Nanobody design against a polymerase nucleotidyl transferase domain

The target was a polymerase nucleotidyl transferase domain-containing protein from the PVC group: MSADRTESTDLANVQRLARRFARECRDRFGARLRTLRLFGSAARGDWGPASDIDALVLLDSVSDPDTTWLVQRAFEIGVLENSIVLQPVIMTEDRFGELRARERLFAAEIDREGIDL

The starting nanobody, numbered sequentially along its chain, was: EVQLLESGGGLVQPGGSLRLSCAASGRTRLILIMAWFRQAPGKERELVSEIDVLDNTKYADSVKGRFTISRDNSKNTLYLQMNSLKPEDTAVYYCNALKVVGGRDFEYWGQGTLVTVSS

Modelled complex:
């Protein structure tokens, strides 16, 4: 509510959290990880305390263990350690390509405003 | 487990108006985007309009200025106000939702509502 807080510090903390998640994903998945992008309010720079940190995770294929690890690790880094919701959106390159080919808003906004992690 | 039910279709003369509704029920909390698609006889289904959780919108070029998408979150209902209707708007209109659960996306479709614009 107060406008006199240091918003740049909050955004810097968001970016640090997102990049830590990205390092762990690269370590876990290696070449299977095709894209990791921040999107939504965090990518636009209008993130607020009630906002999620949204991260697109594109893998070559997605299994149940992949999803479980990503969701659990995002919960640990985000909610447990930082009291911030980090929401991974996990799909294959092919699935995201389908959304892109149909020019869906979801894909278009990520292509336009997303930040590579 | 998301169910989408369209209504408001019907027969209308060129230049007329209709308002379509799509009631969403079930586990709707995590829906990111809702959309209207349409399919005319003999044609591929096409995106008409969509709206995200921040009220960003997109419209097909063929409907810009004539159609308005909106939503009422208190009723979990999506609307399409269609003005200045033309015979080429005749189609079955489908409600669509994209939801994320447990990190994975899911897509849901309604059964459709017929709009006929008589020439």

Every structure and binding effect described here was computed rather than measured.

The first round took two CDR3 residues, leucine 98 to histidine and aspartate 105 to serine. Owing to these swaps, the predicted complex weakened. Leu98 had rested against the target's Phe106, while Asp105 had touched its Met91 and formed a salt bridge with its Arg95. The variant had no reliable placement, so we could not tell which swap was responsible.

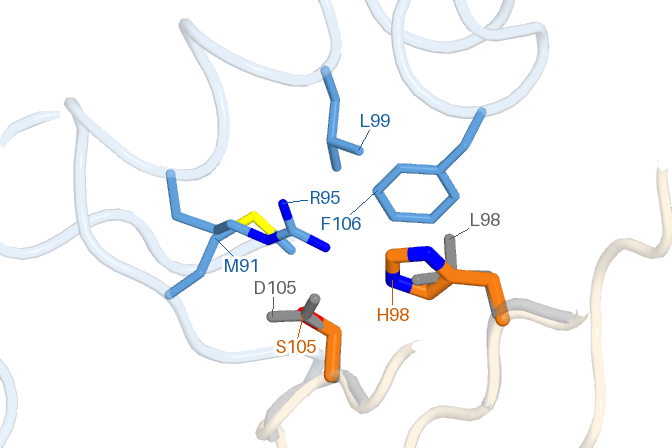
Leucine 98 to histidine and aspartate 105 to serine, overlaid on the earlier pose near target Met91, Arg95, Leu99 and Phe106, with old side chains gray, new ones orange and target residues blue. Here and below, any dashes link polar atoms that lie close in one sampled model; the description keeps to bonds found in a majority of the models.

Next came aspartate 52 to histidine, in CDR2. Where this swap was made, predicted affinity slipped. Asp52 had touched the target's Leu105 and sat near the like charge of its Glu109, so removing the acid might have seemed helpful. But the binding mode became uncertain, perhaps because the ring needed too much room.

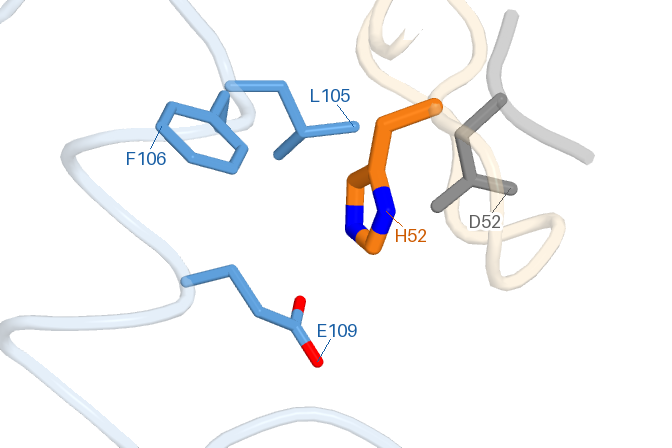
Aspartate 52 to histidine, with target Leu105, Phe106 and Glu109.

Back in CDR3, the predicted effect of arginine 104 to tyrosine was reduced engagement with the target. The binder's arginine had lain along target Val62 and Thr67. With tyrosine no dependable pose emerged, suggesting that a stiff ring could not stand in for a flexible, charged chain.

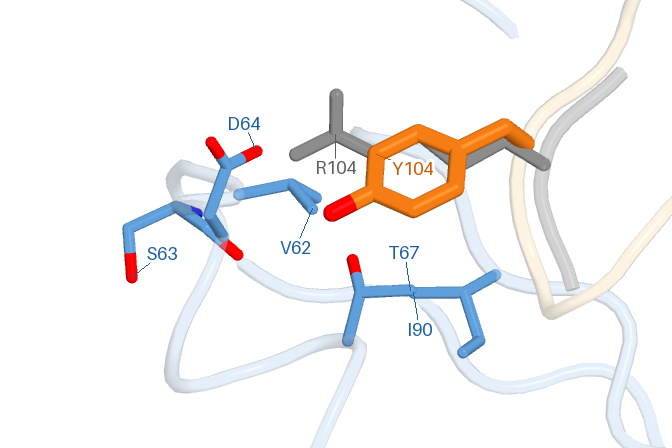
Arginine 104 to tyrosine, overlaid on the earlier pose near target Val62, Asp64, Thr67 and Ile90.

Assuming the binder acquired both isoleucine 33 to leucine, in CDR1, and arginine 104 to tryptophan, the complex was expected to be less stable. Ile33 had nestled against target Leu105 and Phe106, and the new contacts could not be established. Another ring replacing the binder's Arg104 was a plausible cause, but the leucine was never tested alone.

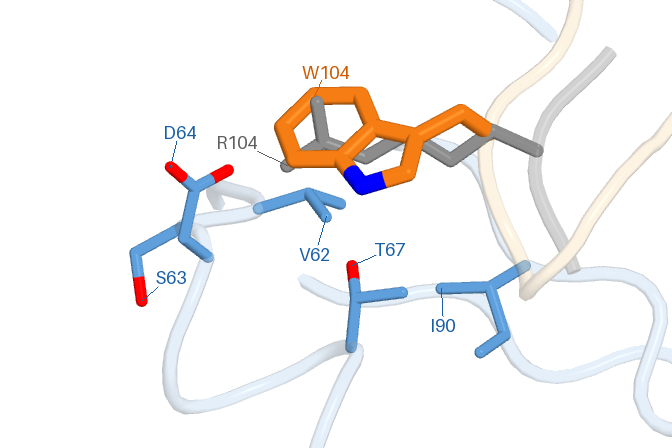
Arginine 104 to tryptophan, with target Val62, Asp64, Thr67 and Ile90.

When aspartate 105 to proline was applied in CDR3, modelled contact with the target strengthened. Proline gave up the salt bridge to target Arg95 but hydrogen bonded to that residue through its backbone, stayed against Met91 and also reached Val89. Elsewhere, the binder's Leu54 met target Arg44. The nonpolar ring probably suited the valine and methionine, and may have steadied the loop. This became the best design so far.

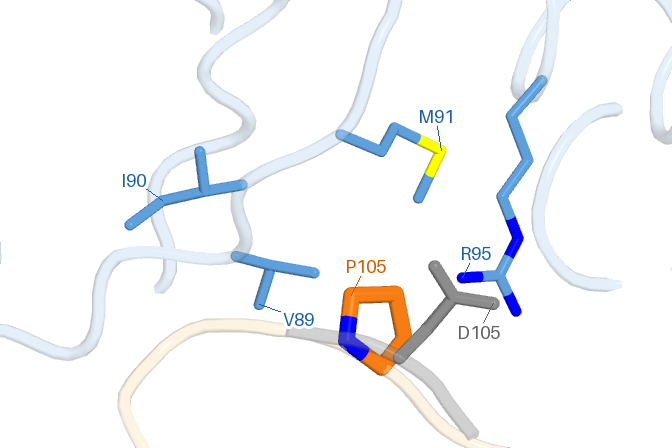
Aspartate 105 to proline, with target Val89, Ile90, Met91 and Arg95.

The following round changed glutamate 107 to tyrosine, also in CDR3. Owing to this swap, the predicted complex weakened sharply. The glutamate had formed a salt bridge with the target's Arg104, which a neutral tyrosine could not do. The variant could not be placed with confidence, suggesting that this charge pair helped anchor it.

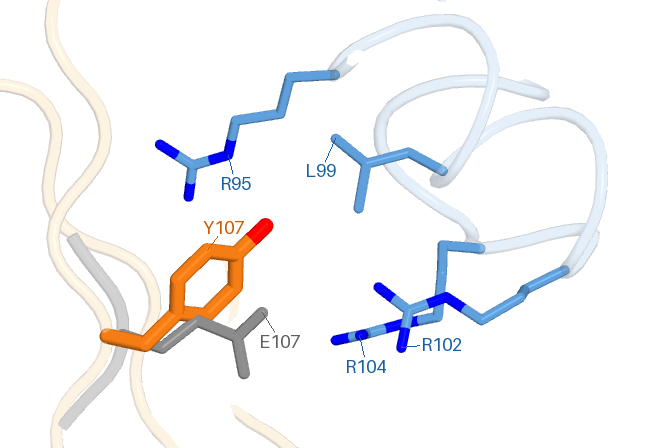
Glutamate 107 to tyrosine, overlaid on the earlier pose near target Arg95, Leu99, Arg102 and Arg104.

Where leucine 30 to arginine in CDR1 was combined with threonine 57 to leucine in CDR2, predicted affinity climbed steeply. Arg30 kept the leucine's contact with target Gln87 and added a salt bridge to target Asp54. Position 57 only grazed target Leu105, before and after, while the binder's Asn56 gained a hydrogen bond to target Glu109. The new charge pair looked like the explanation, though this round alone could not separate the swaps. Both were carried forward.

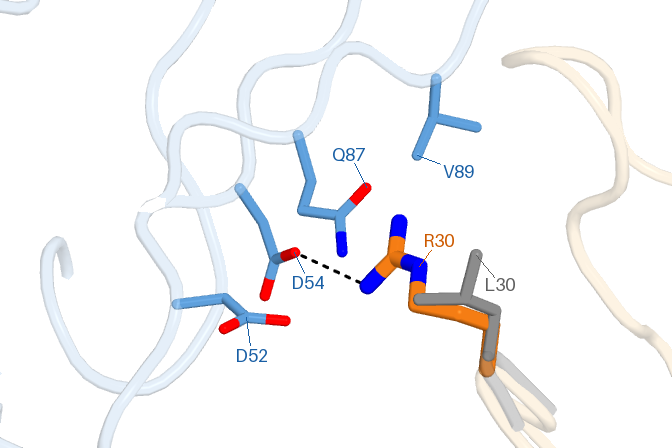
Leucine 30 to arginine, with target Asp52, Asp54, Gln87 and Val89.

For glutamate 50 to tryptophan in CDR2, together with arginine 104 to valine in CDR3, the predicted effect was far poorer engagement than in the best design so far. Glu50 had formed a salt bridge with the target's Arg104 and a hydrogen bond to the backbone of its Leu105. The binder now adopted a different pose, with Trp50 against target Arg100 and bonded to its backbone. Val104 held no lasting contact where arginine had met target Val62 and Thr67. Either loss could have dislodged the binder.

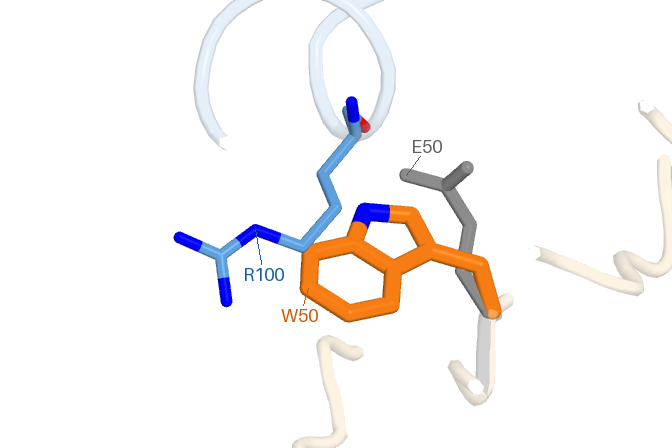
Glutamate 50 to tryptophan, with target Arg100 and the old binder overlaid on the new pose.

Assuming CDR2 took leucine 57 to threonine and lysine 58 to asparagine, the complex was expected to be about as stable as before. Position 57 still only brushed target Leu105. Asn58 lost the lysine's salt bridge to target Glu103, but kept the hydrogen bond to its backbone and leaned on Leu105. Neither Leu57 nor that bridge seemed essential, which pointed to Arg30 for the earlier gain. The best design so far stayed unchanged.

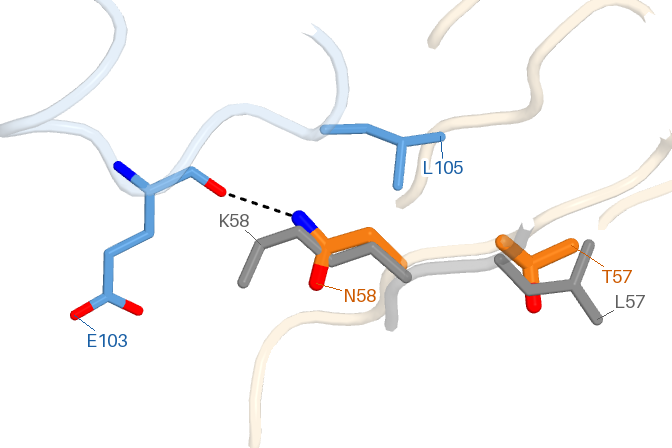
Leucine 57 to threonine and lysine 58 to asparagine, with target Glu103 and Leu105.

When leucine 98 to phenylalanine was applied in CDR3, computed contact with the target strengthened. Leucine had reached only target Phe106, whereas the larger ring touched Leu99 as well. It probably covered this hydrophobic patch more fully, and it joined the best design so far.

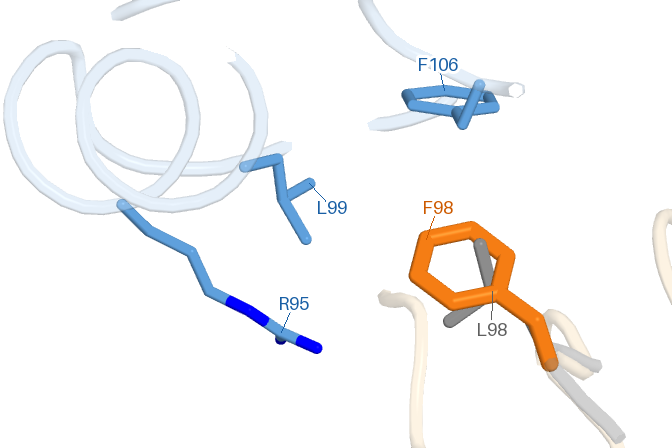
Leucine 98 to phenylalanine, with target Arg95, Leu99 and Phe106.

Then came asparagine 56 to arginine, in CDR2. Owing to this swap, predicted stability hardly moved. Asn56 had touched target Leu105 and hydrogen bonded to Glu109. Arginine formed salt bridges with target Glu109 and Glu113, but left Leu105 and approached the positive charges of target Arg44 and Arg112. Attraction and repulsion may have cancelled, and the asparagine stayed.

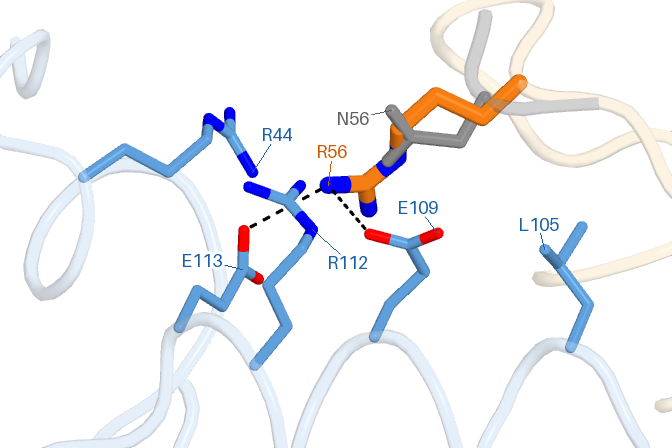
Asparagine 56 to arginine, with target Arg44, Leu105, Glu109, Arg112 and Glu113.

Where glycine 103 to serine was made in CDR3, predicted affinity fell steeply. The glycine had paired, backbone to backbone, with Ile90 in a target strand. Serine kept that bond and added another to the backbone of target Pro88. However, the binder's Arg104 lost a salt bridge to target Asp64, and its Pro105 left target Val89. Even a small side chain apparently shifted the loop, costing more than it gained.

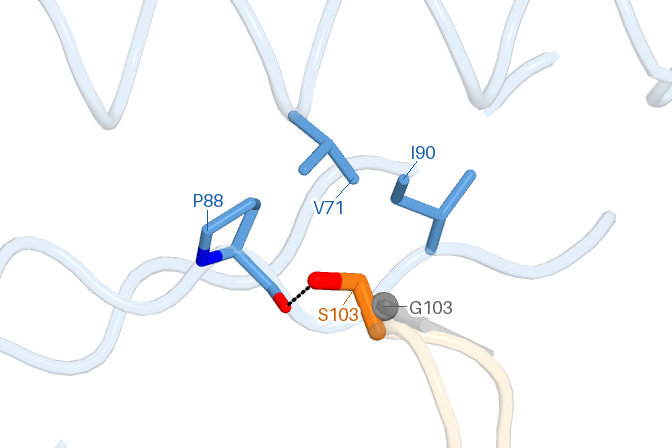
Glycine 103 to serine, with target Val71, Pro88 and Ile90.

The predicted effect of phenylalanine 98 to aspartate, in CDR3, was greatly reduced engagement. Aspartate found no stable partner where the ring had covered target Leu99 and Phe106. The binder's Glu107 also lost its salt bridge to target Arg104, and Asn56 its hydrogen bond to target Glu109. A short, charged group on a greasy patch seemed to unsettle the surrounding interface too.

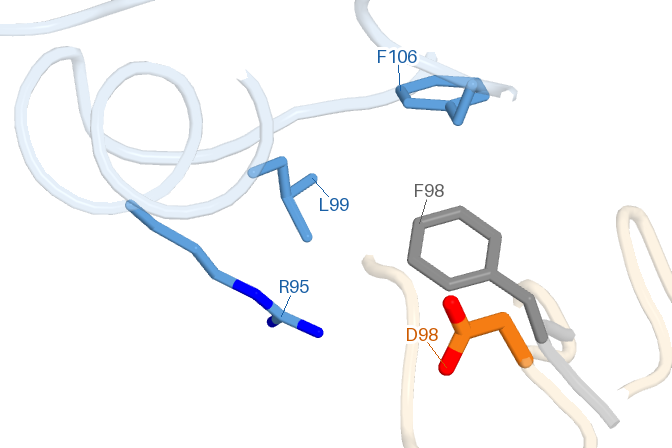
Phenylalanine 98 to aspartate, with target Arg95, Leu99 and Phe106.

Assuming CDR2 acquired glutamate 50 to tryptophan and leucine 54 to lysine, the complex was expected to be much less stable. No trustworthy pose was found. Tryptophan removed the acid that had paired with target Arg104, and lysine put a positive charge where leucine had touched target Gly40 and Arg44. Either could have done the damage.

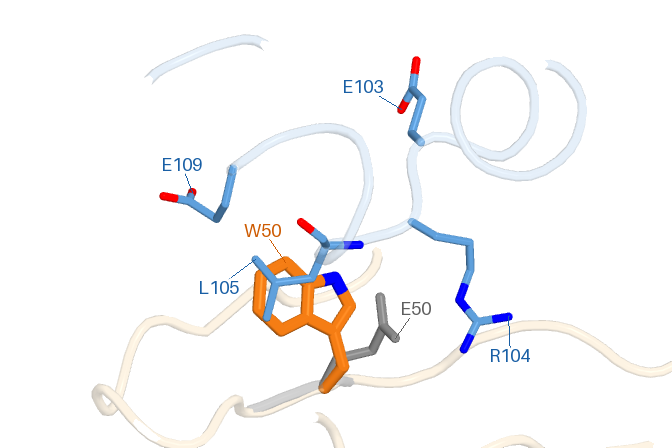
Glutamate 50 to tryptophan, overlaid on the earlier pose near target Glu103, Arg104, Leu105 and Glu109.

When glutamate 50 to tyrosine and aspartate 52 to glutamate were applied in CDR2, modelled contact weakened greatly. Both original residues had touched target Leu105, and the variant's placement was unresolved. Tyrosine again removed the charge facing target Arg104, while the longer acid may have pressed toward target Glu109. Every variant lacking Glu50 had fared poorly, though always with a second swap present.

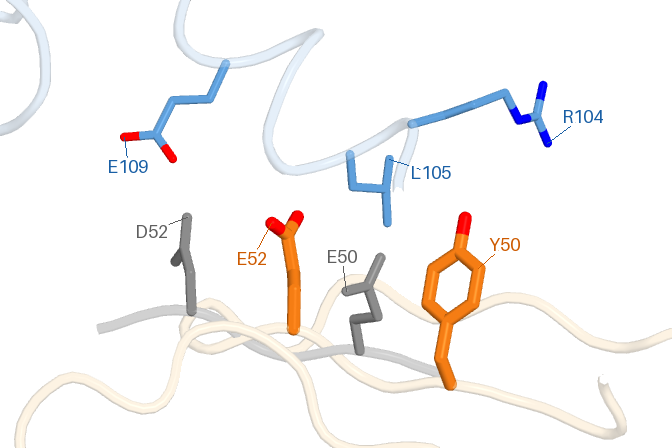
Glutamate 50 to tyrosine and aspartate 52 to glutamate, with target Arg104, Leu105 and Glu109.

Another round changed arginine 30 to glutamine, in CDR1. Owing to this swap, the predicted complex weakened markedly. Glutamine kept neither the salt bridge to target Asp54 nor the contact with Gln87, and the binder's Leu54 came away from target Gly40 and Arg44. This isolated the value of Arg30 and suggested that polarity was not enough without its charge and reach.

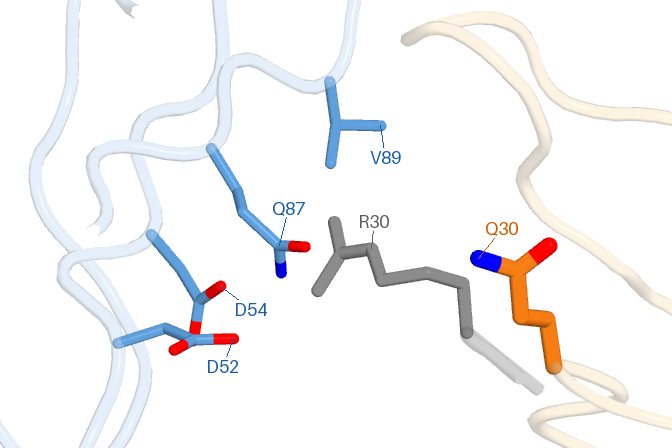
Arginine 30 to glutamine, with target Asp52, Asp54, Gln87 and Val89.

Where aspartate 52 to leucine was made in CDR2, predicted affinity dropped sharply. Leucine kept the contact with target Leu105 and added one with Glu109, but the binder's Ile33 and Asn56 both lost touch with Leu105. Histidine, glutamate and leucine were all bulkier than aspartate, so crowding was a plausible common cause, though the glutamate had not been tested alone.

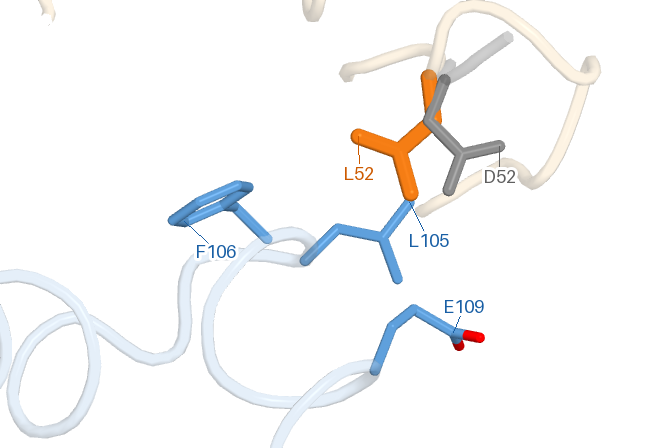
Aspartate 52 to leucine, with target Leu105, Phe106 and Glu109.

The best design overall carried leucine 30 to arginine, threonine 57 to leucine, leucine 98 to phenylalanine and aspartate 105 to proline. It had a confidently modelled interface and was predicted to bind far better than the start.

Its sequence was: EVQLLESGGGLVQPGGSLRLSCAASGRTRRILIMAWFRQAPGKERELVSEIDVLDNLKYADSVKGRFTISRDNSKNTLYLQMNSLKPEDTAVYYCNAFKVVGGRPFEYWGQGTLVTVSS

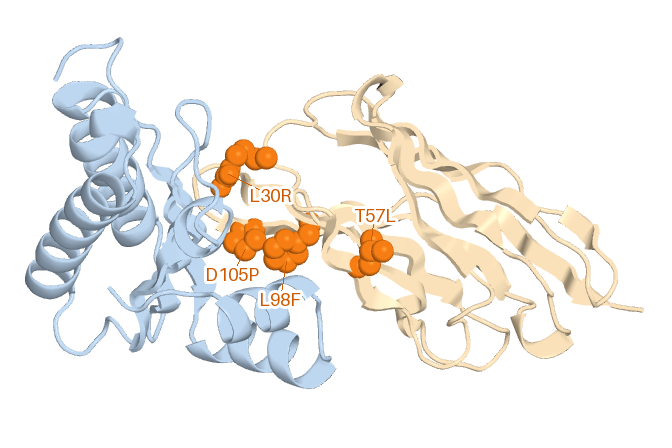
The final complex, with the target pale blue, the binder pale orange and side chains that differ from the start as orange spheres.

So what did this target want? The predictions favored a long, positive side chain at binder position 30, facing target Asp54, and acids at binder positions 50 and 107, facing target Arg104. They favored hydrophobic cover for target Leu99, Leu105 and Phe106, supplied by an aromatic ring at binder position 98 along with Ile33. Along the target strand from Val89 to Met91, they favored glycine at binder position 103 and proline at 105, with the arginine between them reaching target Val62, Asp64 and Thr67. Binder positions 56 to 58 appeared more forgiving.

On the binder, the predictions argued against an acid at 98, extra bulk at 52 or 103, and rings in place of Glu50, Arg104 or Glu107. Above all, they favored new contacts that left the neighboring ones intact.